Mutations in a nanobody designed against a PilZ domain-containing protein

Target, a PilZ domain-containing protein from Alphaproteobacteria: MSDTSDDKRIAPRHRVLKQGRLAFDGGGAVDCMVRNMSDTGARVEVVNPVGLPEAFTLVIPADKFTRRCHAVWSHDKRIGVAFD

Starting nanobody, numbered sequentially along its chain: QVQLQESGGGLVQAGGSLRLSCTTSGFTISSAVNSWFRQAPGEEREFVGAIARDEAIAEYADSVKGRFTISRDNAKNTFYLQMNSLKTEDTAVYYCAKLRRGRLSISPELMDYWGQGTQVTVSS

Computed backbone of the complex, before any changes:
Amino acid sequence: MSDTSDDKRIAPRHRVLKQGRLAFDGGGAVDCMVRNMSDTGARVEVVNPVGLPEAFTLVIPADKFTRRCHAVWSHDKRIGVAFD
Amino acid sequence: QVQLQESGGGLVQAGGSLRLSCTTSGFTISSAVNSWFRQAPGEEREFVGAIARDEAIAEYADSVKGRFTISRDNAKNTFYLQMNSLKTEDTAVYYCAKLRRGRLSISPELMDYWGQGTQVTVSS
């Protein structure tokens, strides 16, 4: 809705919108949206960030991407994660 | 011993650009969450943006997304706020801040050090 005619990517090329999951060591996972990603980390969005552990595995099925990571900041529904 | 000092504020017309600097000492900026906040007269200090590690995992308030960018120069112990397409609503004192070690939530009460502030005034 907010984005009807202005969907062109602007530099930098690290902006992505990909479906992912944060998988936990004890089992279970939550869905996330990967908003940005680099070689060292990612910015993800979750519906409910409350109670998430500090470390988890980011899975992006479309890219066959799986990487251990940990939270470095949280704000609202967004979480910055650094790859281990 | 930790110090942060903002510079680069001033008067600018709406639609213009301004670049703020936060010069730091006493900690390693590449290992910390480096944040910008702002406060308009009569309002509470509000989050503008933060960076940890690199720009790909930076976070911004919705009101500034797409217009503001945080970057840093580790060699100069300095991080920046590039402000483009400025609006009169962006008029505020801008503060840089360091998130308390061991905390993740970005909020004013969890910052352990603040700069003194630099005024940005956007005229119509």

All structures and binding effects are computed predictions, not measurements.

Step 1 mutates the binder's isoleucine 57 to tryptophan and leucine 104 to valine, and the predicted effect is unfavorable. Ile57, in CDR2, originally lies against target Gly41, Ala42 and Arg43, while Leu104, in CDR3, covers target Ala71, Val72 and Trp73. The variant cannot be placed reliably; crowding at one site or lost packing at the other could be responsible.

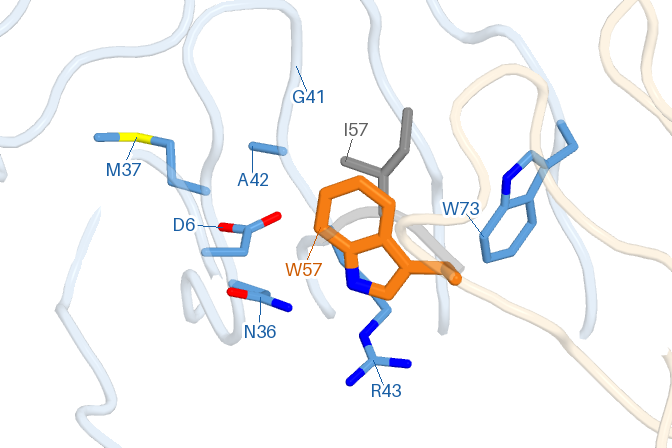
Isoleucine 57 to tryptophan near target Gly41, Ala42 and Trp73, with the old side chain gray, the new orange and target residues blue. In every panel, a dashed line is a polar contact in that particular model; some don't hold up in repeat predictions, and the text doesn't count them.

With valine 33 to tyrosine and glutamate 59 to glutamine in step 2, the complex is expected to form less readily. Binder Val33 only grazes the target, but Glu59 forms salt bridges with target Arg43 and Arg78, which neutral glutamine cannot reproduce. No dependable pose emerges, and the bulky tyrosine may share the blame.

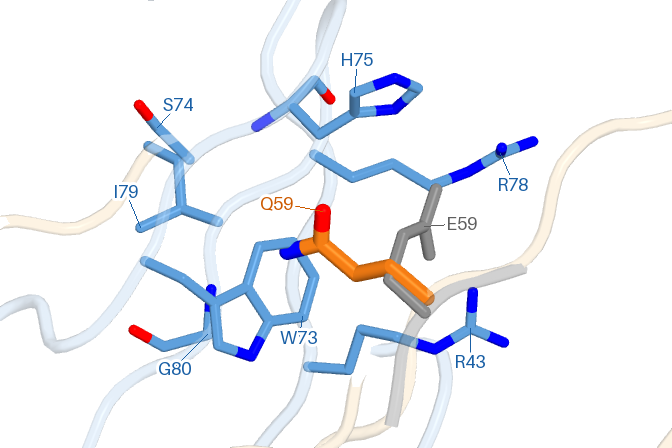
Glutamate 59 to glutamine, overlaid on the earlier pose, with target Arg43 and Arg78.

For alanine 58 to serine, step 3, modelled binding suffers. Binder Ala58 makes only glancing contact with target Arg43 and Trp73, yet adding a hydroxyl leaves the binding mode uncertain. The contacts do not explain why.

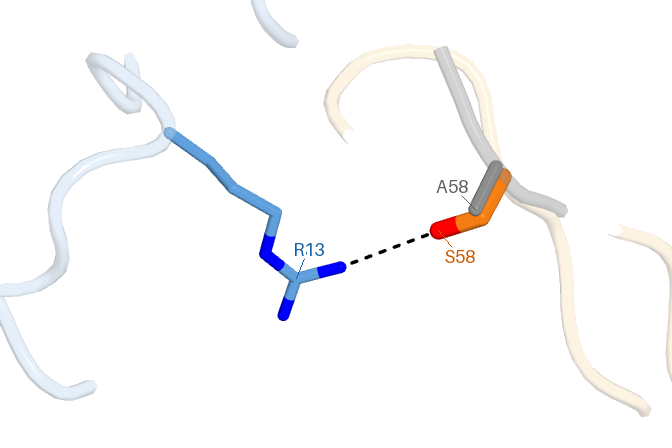
Alanine 58 to serine, with target Arg13.

Step 4, aspartate 54 to serine with glutamate 59 to tyrosine, is computed to be unfavorable. Binder Asp54 normally hydrogen-bonds to Ser38 and Thr40 in a target loop. The variant lacks both this carboxylate and the one facing the target arginines, and either loss could explain its unresolved placement.

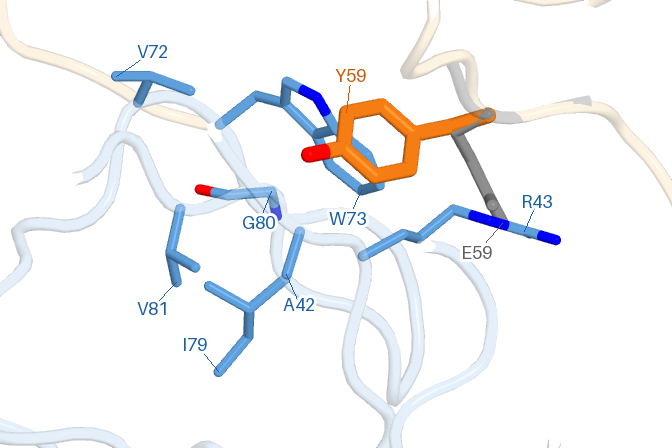
Glutamate 59 to tyrosine, overlaid on the earlier pose, with target Arg43 and Trp73.

If the binder takes glutamate 59 to tyrosine and leucine 104 to serine, as in step 5, the complex is predicted to form less readily. Tyrosine forfeits the salt bridges, and small, polar serine seems a poor cover for target Ala71, Val72 and Trp73. No reliable structure results, and the starting design remains the incumbent.

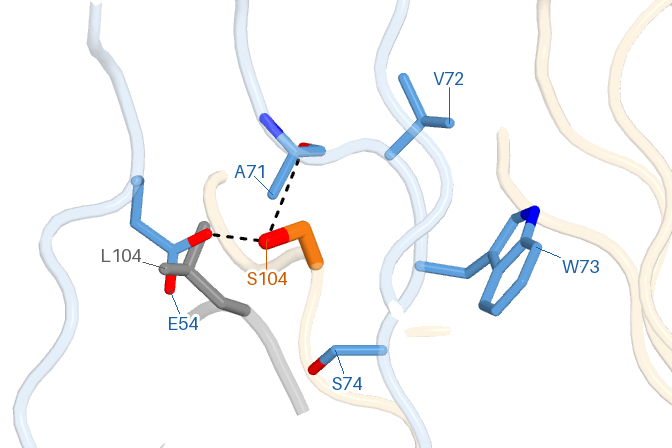
Leucine 104 to serine, with target Ala71, Val72 and Trp73.

For isoleucine 106 to leucine, step 6, predicted binding improves greatly. Both CDR3 residues rest against target Trp73 and His75 and pair backbone to backbone with target Ser74. Binder Glu59 gains a hydrogen bond to target His75, while binder Ile57 loses contact with target Arg43. Moving the side-chain branch away from the backbone may ease the fit against this strand. The variant becomes the incumbent.

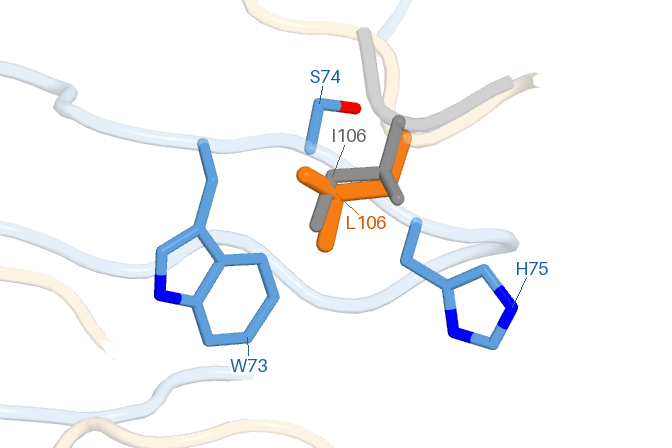
Isoleucine 106 to leucine, with target Trp73, Ser74 and His75.

Step 7, aspartate 54 to asparagine with isoleucine 57 to tyrosine, is predicted to be strongly unfavorable. Asparagine removes the charge beside target Ser38 and Thr40, and tyrosine may be too bulky for the space over target Gly41 and Ala42. The binder no longer docks convincingly.

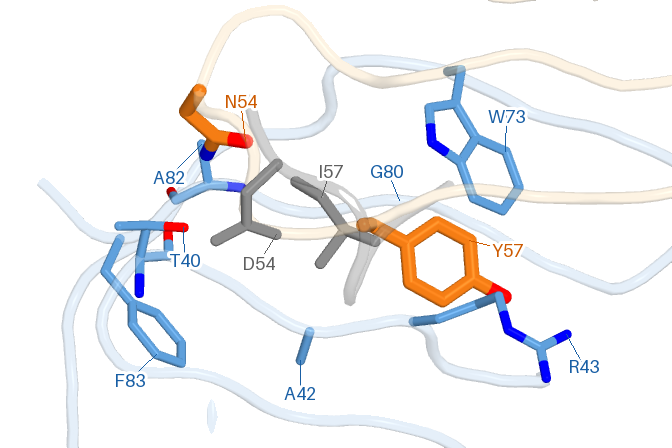
Aspartate 54 to asparagine and isoleucine 57 to tyrosine, overlaid on the earlier pose, with target Thr40 and Ala42.

With alanine 58 to serine and glutamate 59 to aspartate in step 8, the complex is expected to form less readily. Binder Ser58 adds a backbone hydrogen bond to target Arg43, and Asp59 keeps both salt bridges. However, the shorter acid loses target His75, and binder Arg53 leaves target Ala82, losses that may outweigh the gain.

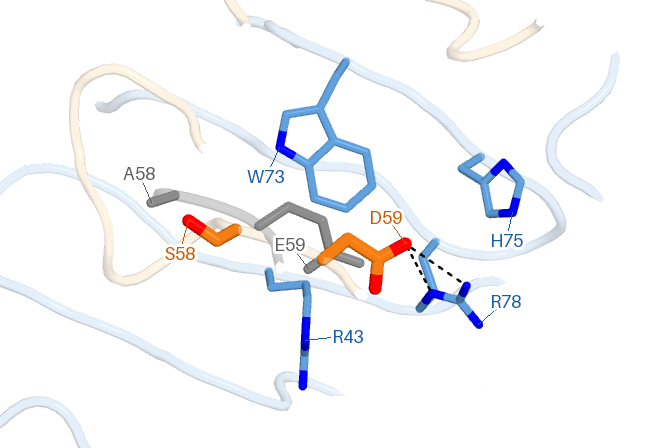
Alanine 58 to serine and glutamate 59 to aspartate, with target Arg43, His75 and Arg78.

For alanine 56 to histidine and glutamate 59 to glutamine, step 9, computed binding suffers badly. Binder Ala56 sits against target Ser38, where a ring may not fit, and glutamine cannot balance the target arginines. The pose is too uncertain to interpret.

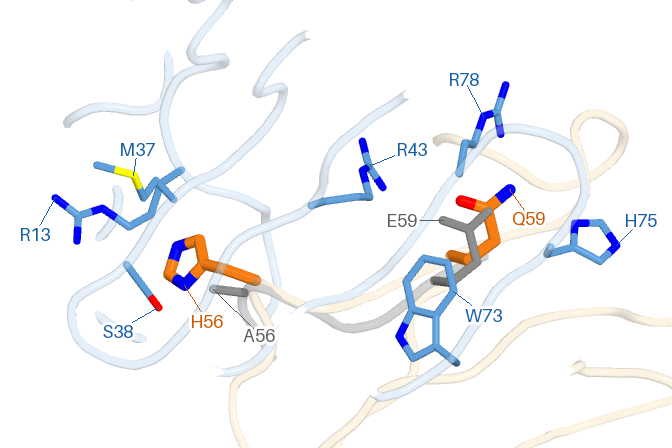
Alanine 56 to histidine and glutamate 59 to glutamine, with target Ser38, Arg43 and Arg78.

Step 10, glutamate 59 to leucine alone, has a strongly unfavorable predicted effect. Leucine can supply neither the salt bridges to target Arg43 and Arg78 nor the hydrogen bond to target His75, and no settled pose remains. A nonpolar chain apparently cannot replace the acid here.

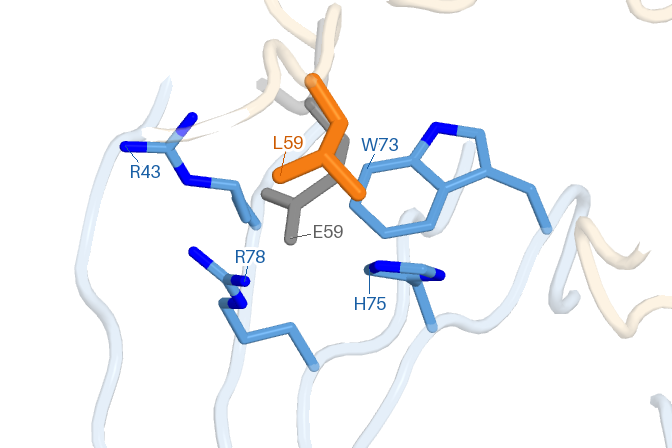
Glutamate 59 to leucine, with target Arg43, His75 and Arg78.

After aspartate 54 to tyrosine in step 11, the complex is predicted to form far less readily. The hydrogen bonds to target Ser38 and Thr40 disappear, and the ring merely brushes the latter. The binder shifts and its Arg53 leaves target Ala82, suggesting that this loop accommodates bulk poorly.

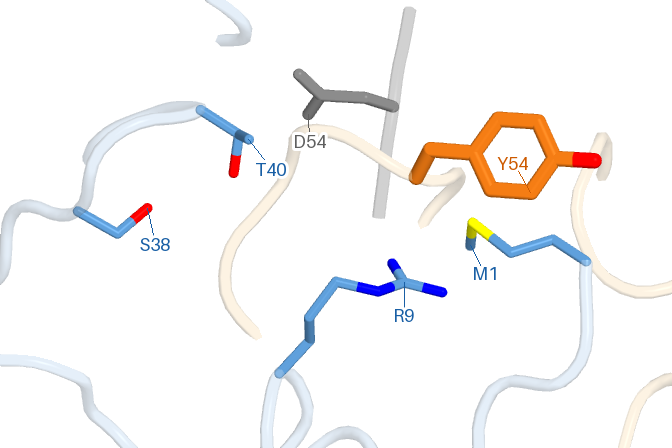
Aspartate 54 to tyrosine, with target Ser38 and Thr40.

For isoleucine 57 to glutamine and glutamate 59 to aspartate, step 12, modelled binding suffers. Most contacts survive, and binder Val33 and Ala56 gain some, but Asp59 retains only its hydrogen bond with target His75 and no longer packs there. That loss, or a polar amide over target Gly41 and Ala42, may be the cost.

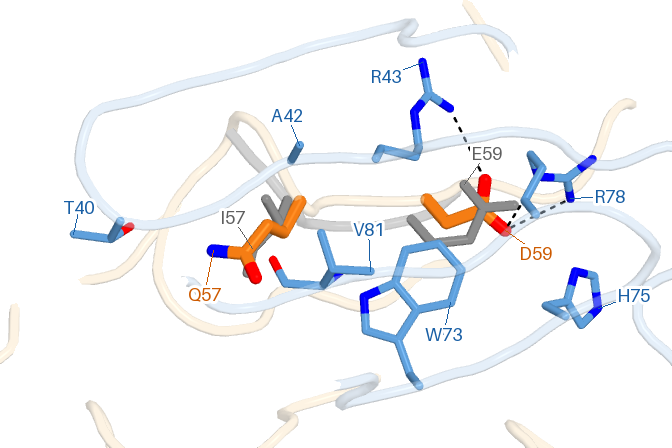
Isoleucine 57 to glutamine and glutamate 59 to aspartate, with target Ala42, Arg43 and His75.

Step 13, aspartate 54 to glycine, is computed to be unfavorable. The hydrogen bonds to target Ser38 and Thr40 vanish, as does the contact of binder Arg53 with target Ala82. Since glycine adds no bulk, the aspartate's bonds probably matter in themselves.

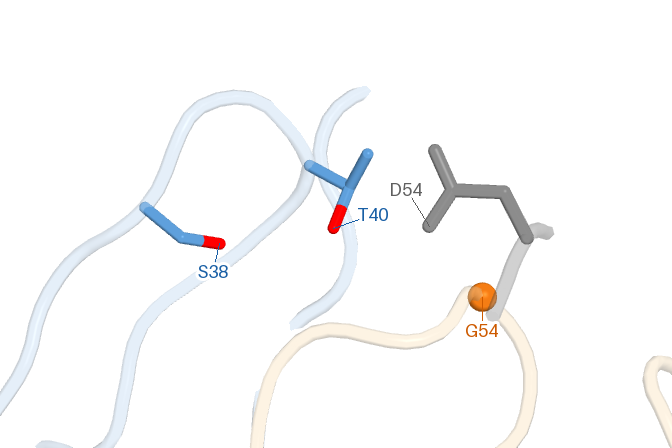
Aspartate 54 to glycine, with target Ser38 and Thr40.

With glutamate 59 to aspartate alone in step 14, the complex is expected to form less readily. Binder Asp59 still pairs with target Arg78 but loses the salt bridge to target Arg43 and the packing against target His75. New contacts from binder Val33, Arg53 and Ala56 do not compensate, so reach appears to matter alongside charge.

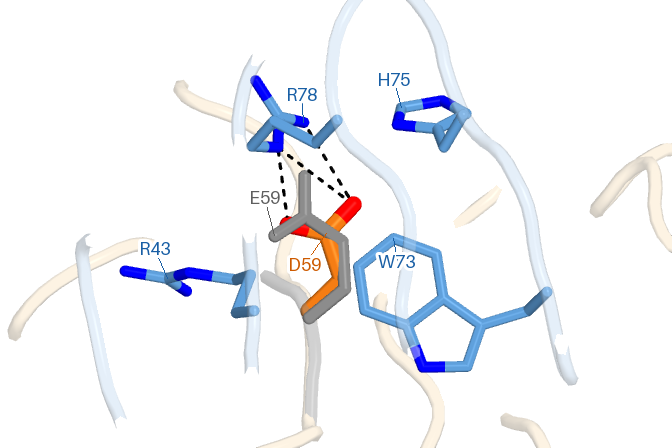
Glutamate 59 to aspartate, with target Arg43, His75 and Arg78.

For glutamate 59 to tyrosine and leucine 104 to tryptophan, step 15, predicted binding suffers severely. The charge facing the target arginines is gone, and an indole may crowd target Ala71, Val72 and Trp73. No credible pose emerges, and the two effects cannot be separated.

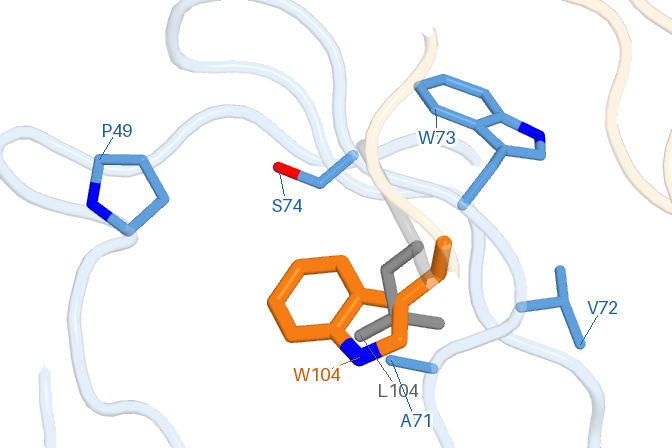
Leucine 104 to tryptophan, overlaid on the earlier pose, with target Ala71, Val72 and Trp73.

Step 16, arginine 53 to tryptophan with glutamate 59 to aspartate, is predicted to be unfavorable. Binder Trp53 keeps contact with target Ala82 and reaches target Val72, but gives up arginine's hydrogen bond to the backbone of target Phe83. Binder Asp59 holds both salt bridges yet loses target His75. Because aspartate is a setback by itself, tryptophan's contribution is unclear.

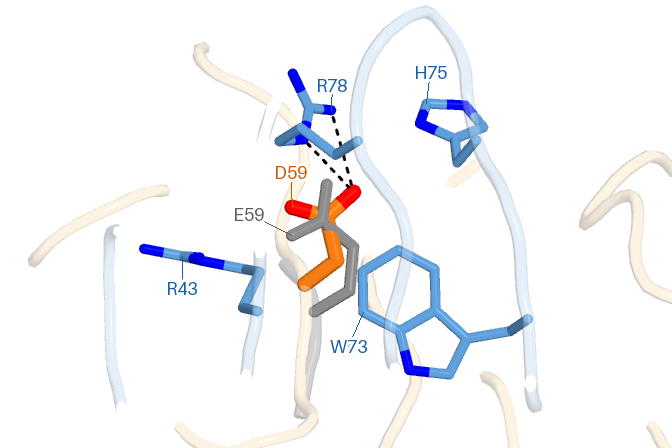
Glutamate 59 to aspartate, with target Arg43, Trp73 and Arg78.

If the binder takes glutamate 55 to threonine and isoleucine 57 to methionine, as in step 17, the complex is expected to form more readily. Neither residue at binder position 55 touches the target consistently. Met57 preserves the packing on target Gly41 and Ala42 and the backbone hydrogen bond to target Trp73, while binder Ala56 gains contact with target Met37. Flexible methionine may fit better, although neither mutation is tested alone. Both pass into the incumbent.

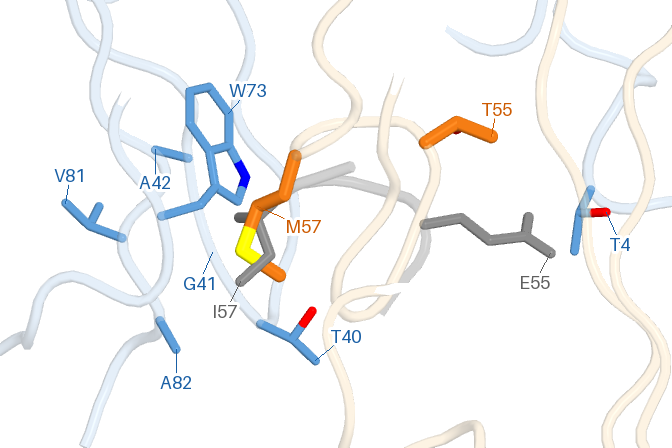
Glutamate 55 to threonine and isoleucine 57 to methionine, with target Gly41, Ala42 and Val81.

For serine 105 to leucine and leucine 110 to serine, step 18, computed binding improves. Before and after, binder position 105 only skims target Ser74 and position 110 has no lasting contact, so the contacts leave this gain unexplained. Both CDR3 mutations are kept.

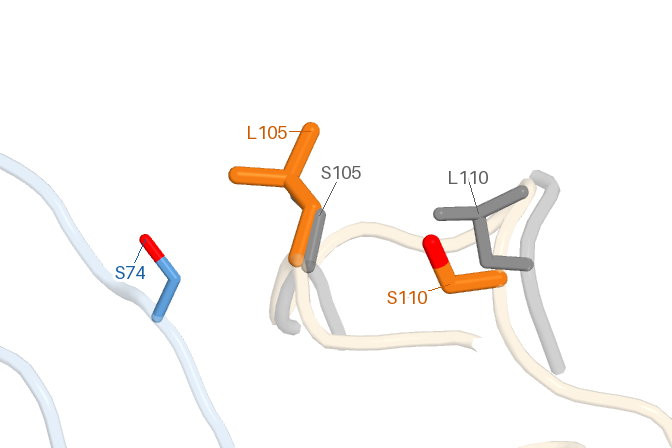
Serine 105 to leucine and leucine 110 to serine, with target Ser74.

Step 19, glutamate 59 to aspartate in this new incumbent, has an unfavorable predicted effect. Both salt bridges and the hydrogen bond to target His75 persist, but the side chain trades packing on that histidine for packing on target Arg43. Every Asp59 variant loses this His75 packing, which may explain the preference for glutamate.

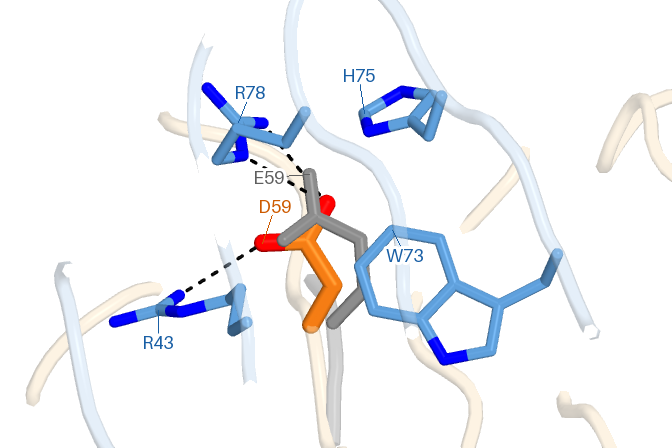
Glutamate 59 to aspartate, with target Arg43, His75 and Arg78.

The best design is that of step 18, which carries Thr55, Met57, Leu105, Leu106 and Ser110 and is predicted to bind far better than the start: QVQLQESGGGLVQAGGSLRLSCTTSGFTISSAVNSWFRQAPGEEREFVGAIARDTAMAEYADSVKGRFTISRDNAKNTFYLQMNSLKTEDTAVYYCAKLRRGRLLLSPESMDYWGQGTQVTVSS

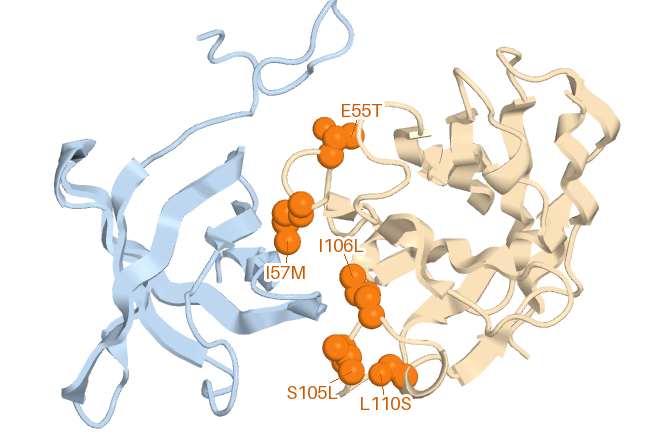
The final complex, with the target pale blue, the binder pale orange and side chains that differ from the start as orange spheres.

The predictions favor a binder that engages the target strand around Trp73 with both CDR2 and CDR3. In CDR3, leucines at 104 and 106 cover the strand while their backbones bond to target Ser74, and Leu106 gives the largest gain. In CDR2, position 59 needs glutamate's charge and length to span target Arg43, Arg78 and His75, and position 54 needs aspartate for target Ser38 and Thr40. Binder position 57 suits a nonaromatic hydrophobic chain, with Met57 reaching target Gly41, Ala42, Val81 and Ala82 in the final model. Binder Arg53 and a small Ala56 add supporting contacts.

The predictions argue against neutralizing or shortening binder Glu59, replacing Asp54, or putting serine at 58. Rings at binder positions 56, 57 and 104, and smaller residues at 104, also appear best avoided, although that evidence comes only from paired mutations.